The target is UPF0102 protein KDC26_01270, from the Terrabacteria group.

Target sequence: MSDTRSVGKQAEDRAANYLLGLGYTLVTRRFKSSRGEIDLIALDGETLVFVEVKYRARGHERAAEAVGWTKQQRFHQAVKEYLAKADHPPMPSRYDLITLDEKSIRHEQDAFRPE

Starting antibody Fv, with VH and VL each numbered sequentially: VH: DVQLQESGPSLVKPSQTLSLTCSVTGDSVRRFPWSWIRKFPGNRLEYMGFVFFGGDTDYNPSLKSRISITRDTSKNQYYLDLNSVTTEDTATYYCANDVRFYWGQGTLVTVSA VL: DIVLTQSPATLSVTPGNSVSLSCRASQSVSEELHWYQQKSHESPRLLIKYANHLESGIPSRFSGSGSGTDFTLSINSVETEDFGMYFCQQYYDNLKTFGGGTKLEIK

Modelled complex:
């Protein structure tokens, strides 16, 4: 749909600022592949972190539940495409979920595991 | 230790293509965005664009179809081609890494007949 | 494009005095604003990243503040080595634009 000045863009800003406060470095936003989009890509030291950001007005549990199987597959496919393009040199990587509501942020490290 | 080194001609004639090379040591051009930035006489900096992993690029719209940023991962180099230059393209050109904040030393390119 | 407007264009100061340099963005860049110093014939030197994080090796007399559209670089007790150009750069958009610069010069 639209990511300019939307609620989703504000949620990405809050997530990005949260990660910066943890000492992460931002690599890029909204990386697009032919099969999906990665909301944020960051570095935690030397670890490449692929981040999915979800906002739910009704709280964190509902936001986490909104990441359904189809979205997880598209996210994993986008990450696979990203890693294939950057396959030299190898980097440790991790998949994180950040869920937000109006008042709080939940950061689940290593929330998705590609096989 | 990471080093970026620009190389190429210091003088280019109008209407020709300006071509520069950035040689990278201590990190890989396969990782993260690698960018070109230029500084005009009068101390104005312009972000020209970057090449990302996989070869994807994003360019400053003011440079539109004149700019091409490419890389050769086997040589650990990336390149700037700027077509149809004019005297307005006279500047010091820097290669840079946007994630690690590395900068080359810069190379002055003069466009003159 | 996100336009960064730096003011003043030139700032004359006697060493020992403190100064503040302004960078204003045409739209919110959150906290994704960096400050550089550039001396003649040198590459830009990162001073402050993400609005207020002092880069390792930079003297503590430098500090940054601000968020959204209004950002400030402060230099407490300017030293002679601090004269030169200062630039802000935003990373909020992939087109990572720079401000027009502030020249800090001896009064």

All structures and binding outcomes here are computed predictions, not assay results.

## Mutant 1

Problem: Does E to I at VL position 31, in CDR-L1, enhance predicted binding?

Solution: Yes, it is enhanced. VL E31 only grazes target N17, whereas isoleucine rests against N17 and L20. A nonpolar side chain probably suits this partly hydrophobic helix face better. This mutant becomes the reference.

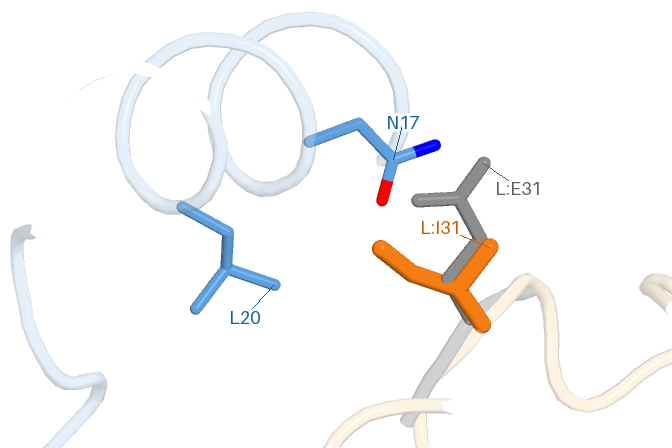
VL E to I at position 31 beside target N17 and L20, with the old side chain gray, the new orange and the target blue. The close-ups each come from a single predicted structure, whose polar contacts are dashed; the discussion ignores those that don't recur across predictions.

## Mutant 2

Problem: If VH P to H at position 33, F to Y at 52 and G to S at 54 were the only differences from the reference, would predicted binding remain the same?

Solution: No, it would decrease. VH F52 lies against target V27, T28, F31 and Y82, but tyrosine holds no stable contact. VH H33 only brushes the target, while VH S54 meets K85. The binder shifts and loses VL hydrogen bonds to target N17 and D13. No single mutation can be blamed.

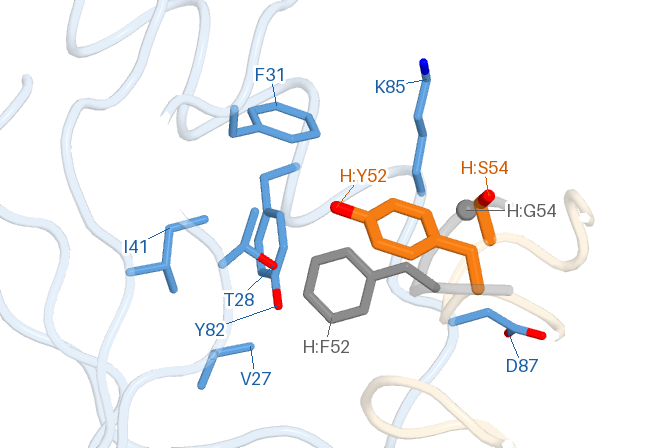
VH F to Y at 52 and G to S at 54, near target V27, F31, Y82 and K85.

## Mutant 3

Problem: What is the predicted consequence of VH R to L at position 30, VH F to I at 53 and VL S to K at 30?

Solution: Reduced binding. VH L30 loses arginine's hydrogen bond to the target H88 backbone, and VH I53 leaves Y82 and P89 for L48 and V79. VL K30 trades a hydrogen bond to target N17 for a salt bridge with D13, while VH D56 loses its bridge to K85 as the binder moves. The new contacts apparently fail to compensate.

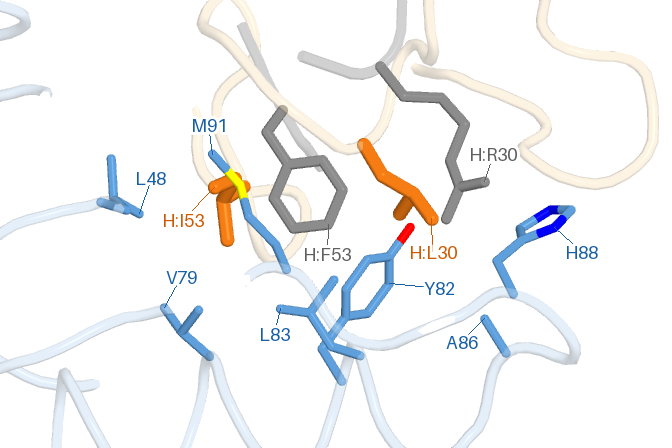
VH R to L at 30 and F to I at 53, near target L48, V79, Y82 and H88.

## Mutant 4

Problem: With VH F to Q at position 53 and VL S to M at 30, is the mutant predicted to bind more tightly than the reference?

Solution: No, far less tightly, and it cannot be placed reliably. The mutations remove an aromatic ring from target Y82 and P89, and a hydrogen-bonding hydroxyl from N17. Either loss could matter.

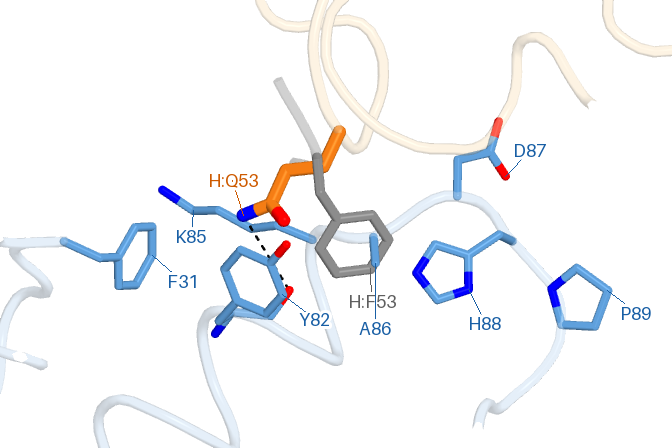
VH F to Q at 53, near target Y82 and P89.

## Mutant 5

Problem: Is predicted binding enhanced by VH R to K at position 30, VH G to S at 54 and VL Y to L at 92?

Solution: No, it is greatly diminished, with no dependable binding mode. In the reference, VL Y92 touches target K9 and R29 and hydrogen-bonds to D13, a bond leucine cannot supply. VH K30 keeps arginine's charge but may miss the target H88 backbone. Neither effect is separable from that of VH S54.

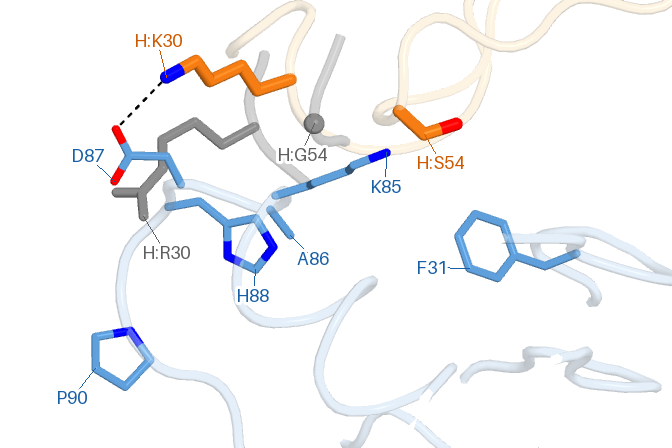
VH R to K at 30 and G to S at 54, near target K85, D87 and H88.

## Mutant 6

Problem: Would predicted binding stay the same with VH V to Y at position 99, VL S to G at 30 and VL Y to D at 50?

Solution: No, it would fall sharply, leaving the pose uncertain. Tyrosine may crowd target V27, where VH V99 sits. VL G30 has no hydroxyl for target N17, and VL D50 replaces the ring against L20 with a charge. Any of these could contribute.

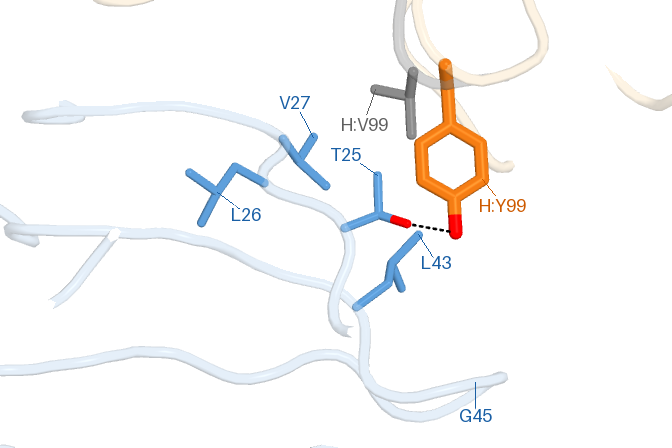
VH V to Y at 99, near target V27 and L43.

## Mutant 7

Problem: What does G to D at VH position 54, in CDR-H2, do to predicted binding?

Solution: It reduces binding severely, and no convincing pose emerges. The glycine just skims target K85 and D87. Aspartate might be repelled by D87 or strain the loop, although neither is established.

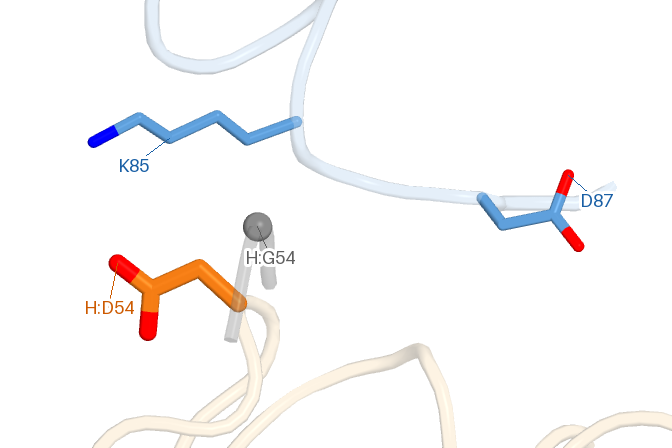
VH G to D at 54, near target K85 and D87.

## Mutant 8

Problem: Does R to S at VH position 100, in CDR-H3, give tighter predicted binding?

Solution: No, much weaker, with no reliable placement. VH R100 forms a salt bridge with target E46. Serine is short and uncharged, so losing that pairing is a plausible cause.

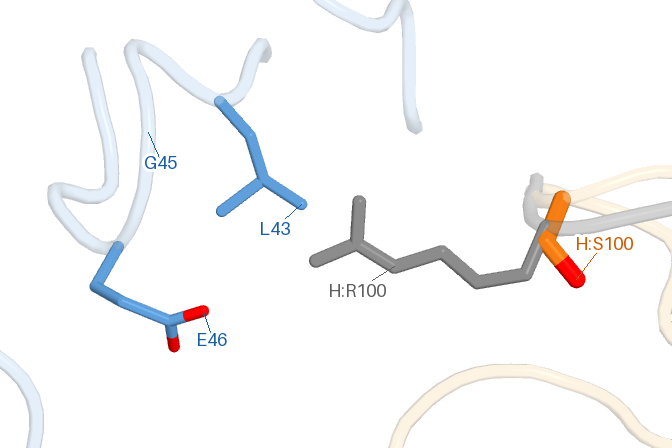
VH R to S at 100, near target E46.

## Mutant 9

Problem: Is predicted binding enhanced by I to R at VL position 31?

Solution: No, it is strongly diminished, and the pose is unresolved. Isoleucine covers target N17 and L20. Arginine, like the original glutamate, is long and charged, and probably fits this patch poorly.

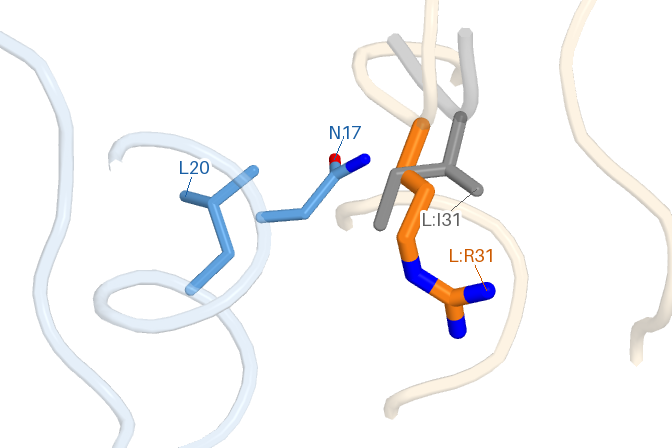
VL I to R at 31, near target N17 and L20.

## Mutant 10

Problem: If VH R to Y at position 31, VH F to Q at 32 and VL I to L at 31 were the only changes, would predicted binding hold steady?

Solution: No, it would drop steeply, without a trustworthy pose. VH Y31 cannot keep arginine's salt bridge to target E46, and VH Q32 replaces a ring against hydrophobic L43 and M91 with a polar group. VL L31 alters the shape facing target N17 and L20. Their separate costs are unknown.

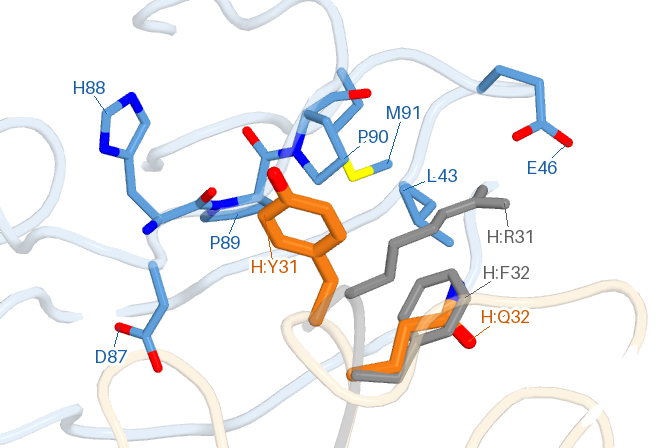
VH R to Y at 31 and F to Q at 32, overlaid on the reference pose near target L43, E46 and M91.

## Mutant 11

Problem: What is the predicted effect of VH P to Y at position 33 with VH D to E at 56?

Solution: Enhanced binding. VH P33 scarcely reaches target V27, while tyrosine hydrogen-bonds to T28. The longer VH E56 keeps the salt bridge with target K85. The binder shifts, so VH R30 pairs with target D87 and VH F52 leaves T28, F31 and Y82. Credit belongs to the two mutations together, and this mutant becomes the reference.

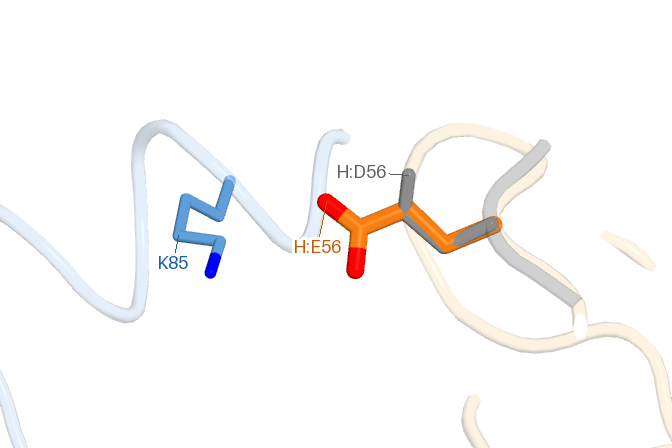
VH D to E at 56 beside target K85, with the old binder overlaid on the new pose.

## Mutant 12

Problem: Does VH G to S at position 54 with VL A to V at 51 tighten predicted binding?

Solution: No, it loosens it. VH G54 now makes a backbone hydrogen bond with target K85, which serine replaces with simple contact. VH F32 also loses target L48 and M91. VL position 51 has no lasting contact either way, though an indirect effect is possible.

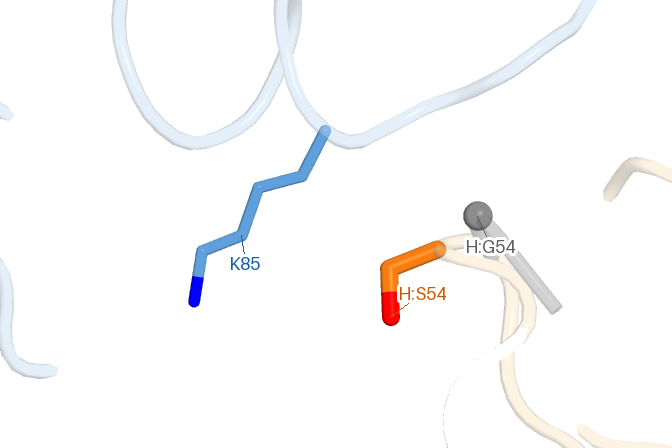
VH G to S at 54, beside target K85.

## Mutant 13

Problem: Is predicted binding enhanced by VH F to D at position 52, VH G to S at 54 and VL E to D at 32?

Solution: Yes, it is enhanced. VL E32 pairs with target R29, while the shorter aspartate bridges both R29 and R30. VH position 52 stays off the target, and VH S54 again leans on K85. Framework VH R71 replaces VH R30 in the salt bridge with target D87. The added charge pairing may help, but no mutation is isolated. This mutant becomes the reference.

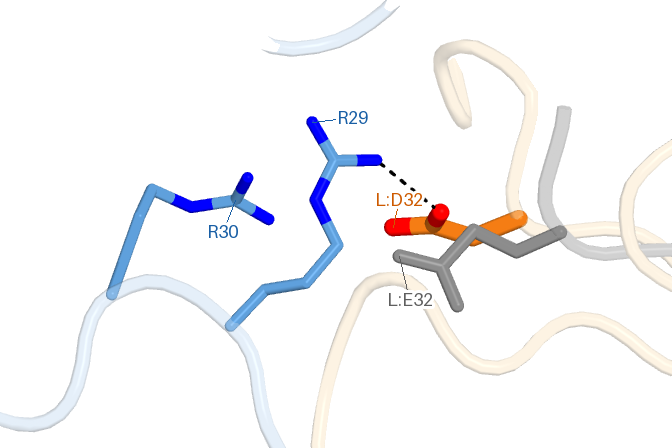
VL E to D at 32, beside target R29 and R30.

## Mutant 14

Problem: With only VH D to S at position 58 and VL Y to M at 91, would predicted binding remain the same?

Solution: Yes, about the same. Neither position engages the target consistently, before or after. VH Y33 regains its hydrogen bond to target T28 without evident benefit, and the reference stays.

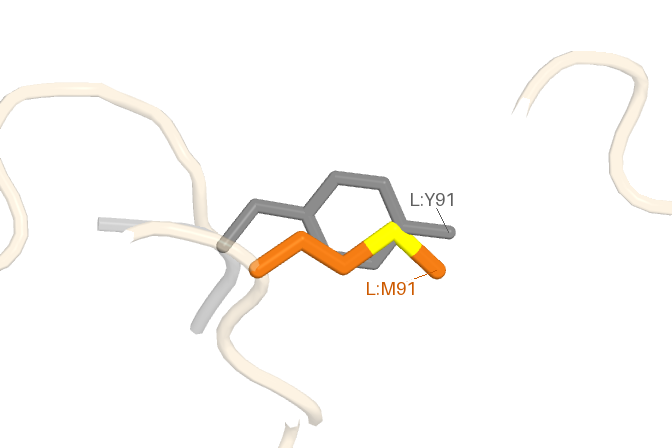
VL Y to M at 91, with no target residue close enough to draw.

## Mutant 15

Problem: What follows for predicted binding from VL L to R at position 54 and VL Y to M at 91?

Solution: Essentially unaltered binding, so the reference stays. Both positions lack stable target contacts. VH Y33 bonds to target T28 while VH R100 loses its bridge to E46, changes that may offset each other.

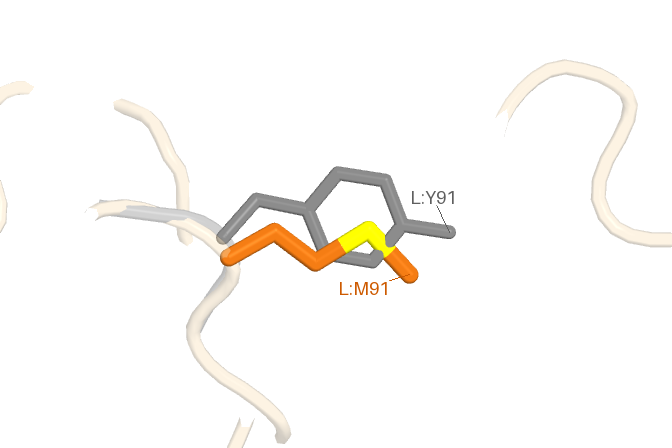
VL Y to M at 91, too far from the target for any of its residues to appear.

## Mutant 16

Problem: Is I to T at VL position 31 predicted to bind more tightly than the reference?

Solution: No, far less tightly. Isoleucine now rests against target D13, whereas threonine only brushes D13 and R29. Although VH R30 regains its bridge to target D87, the smaller, polar side chain probably leaves the helix poorly covered.

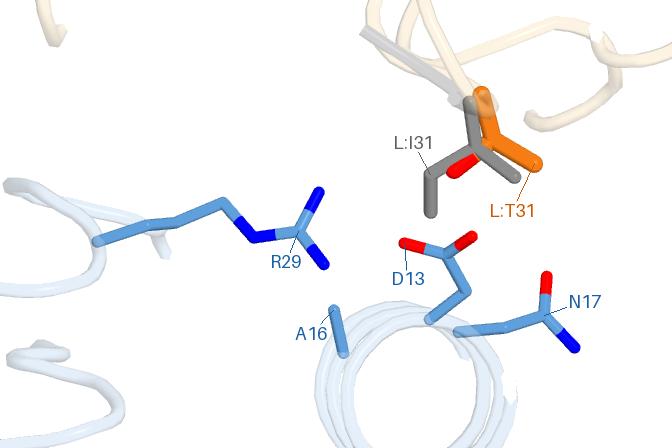
VL I to T at 31, near target D13 and R29.

## Mutant 17

Problem: Does VH R to T at position 31 with VL I to L at 31 enhance predicted binding?

Solution: No, it is diminished. VH T31 still touches target H88 but loses the salt bridge with E46, while VL L31 keeps contact with D13. The lost bridge is the likelier cause, though leucine is never tried alone.

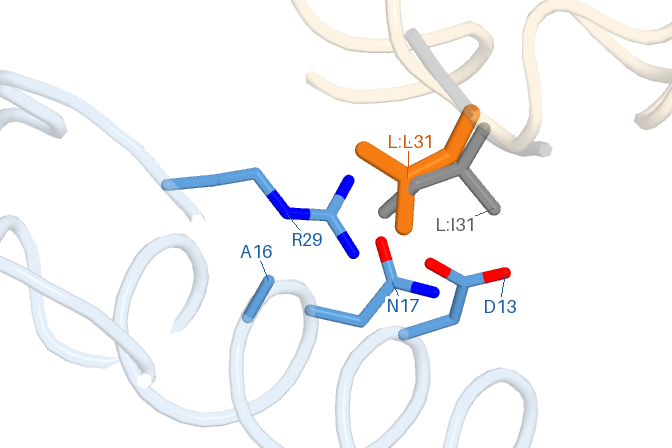
VL I to L at 31, near target D13 and N17.

## What the predictions favor

Mutant 13 is the best overall, predicted to bind far better than the start, with moderate confidence in its interface. It carries VH Y33, D52, S54 and E56, and VL I31 and D32.

Final sequence: VH: DVQLQESGPSLVKPSQTLSLTCSVTGDSVRRFYWSWIRKFPGNRLEYMGFVDFSGETDYNPSLKSRISITRDTSKNQYYLDLNSVTTEDTATYYCANDVRFYWGQGTLVTVSA VL: DIVLTQSPATLSVTPGNSVSLSCRASQSVSIDLHWYQQKSHESPRLLIKYANHLESGIPSRFSGSGSGTDFTLSINSVETEDFGMYFCQQYYDNLKTFGGGTKLEIK

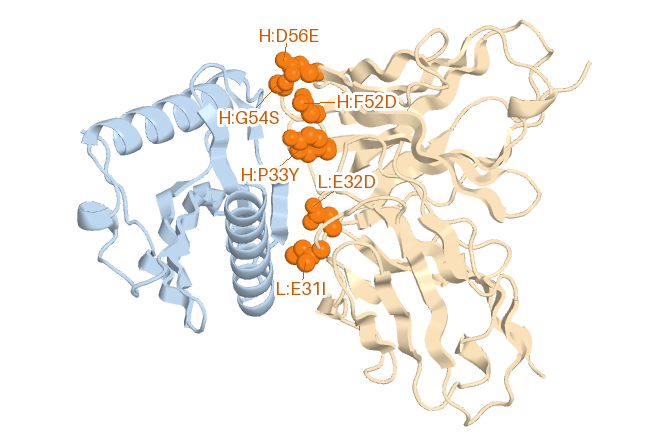
The final complex, with the target pale blue, the binder pale orange and the mutated side chains as orange spheres.

The predictions favor complementary charges: arginines at VH 31 and 100 for target E46, VH R71 for D87, and acidic side chains at VH 56 for K85 and VL 32 for R29 and R30.

They also favor hydrophobic and aromatic cover: VH F32 and V99 at target V27, VH Y33 at T28, VH F53 at F31 and Y82, and VL Y50 at L20 and L26. VL I31 and hydrogen bonds from VL S30 and H53 hold the target helix around D13 and N17.

Single mutations give the clearest warnings: avoid charged residues or threonine at VL 31, aspartate at VH 54 and serine at VH 100. Serine at VH 54 appears in both improved and weakened mutants, so its own value remains uncertain.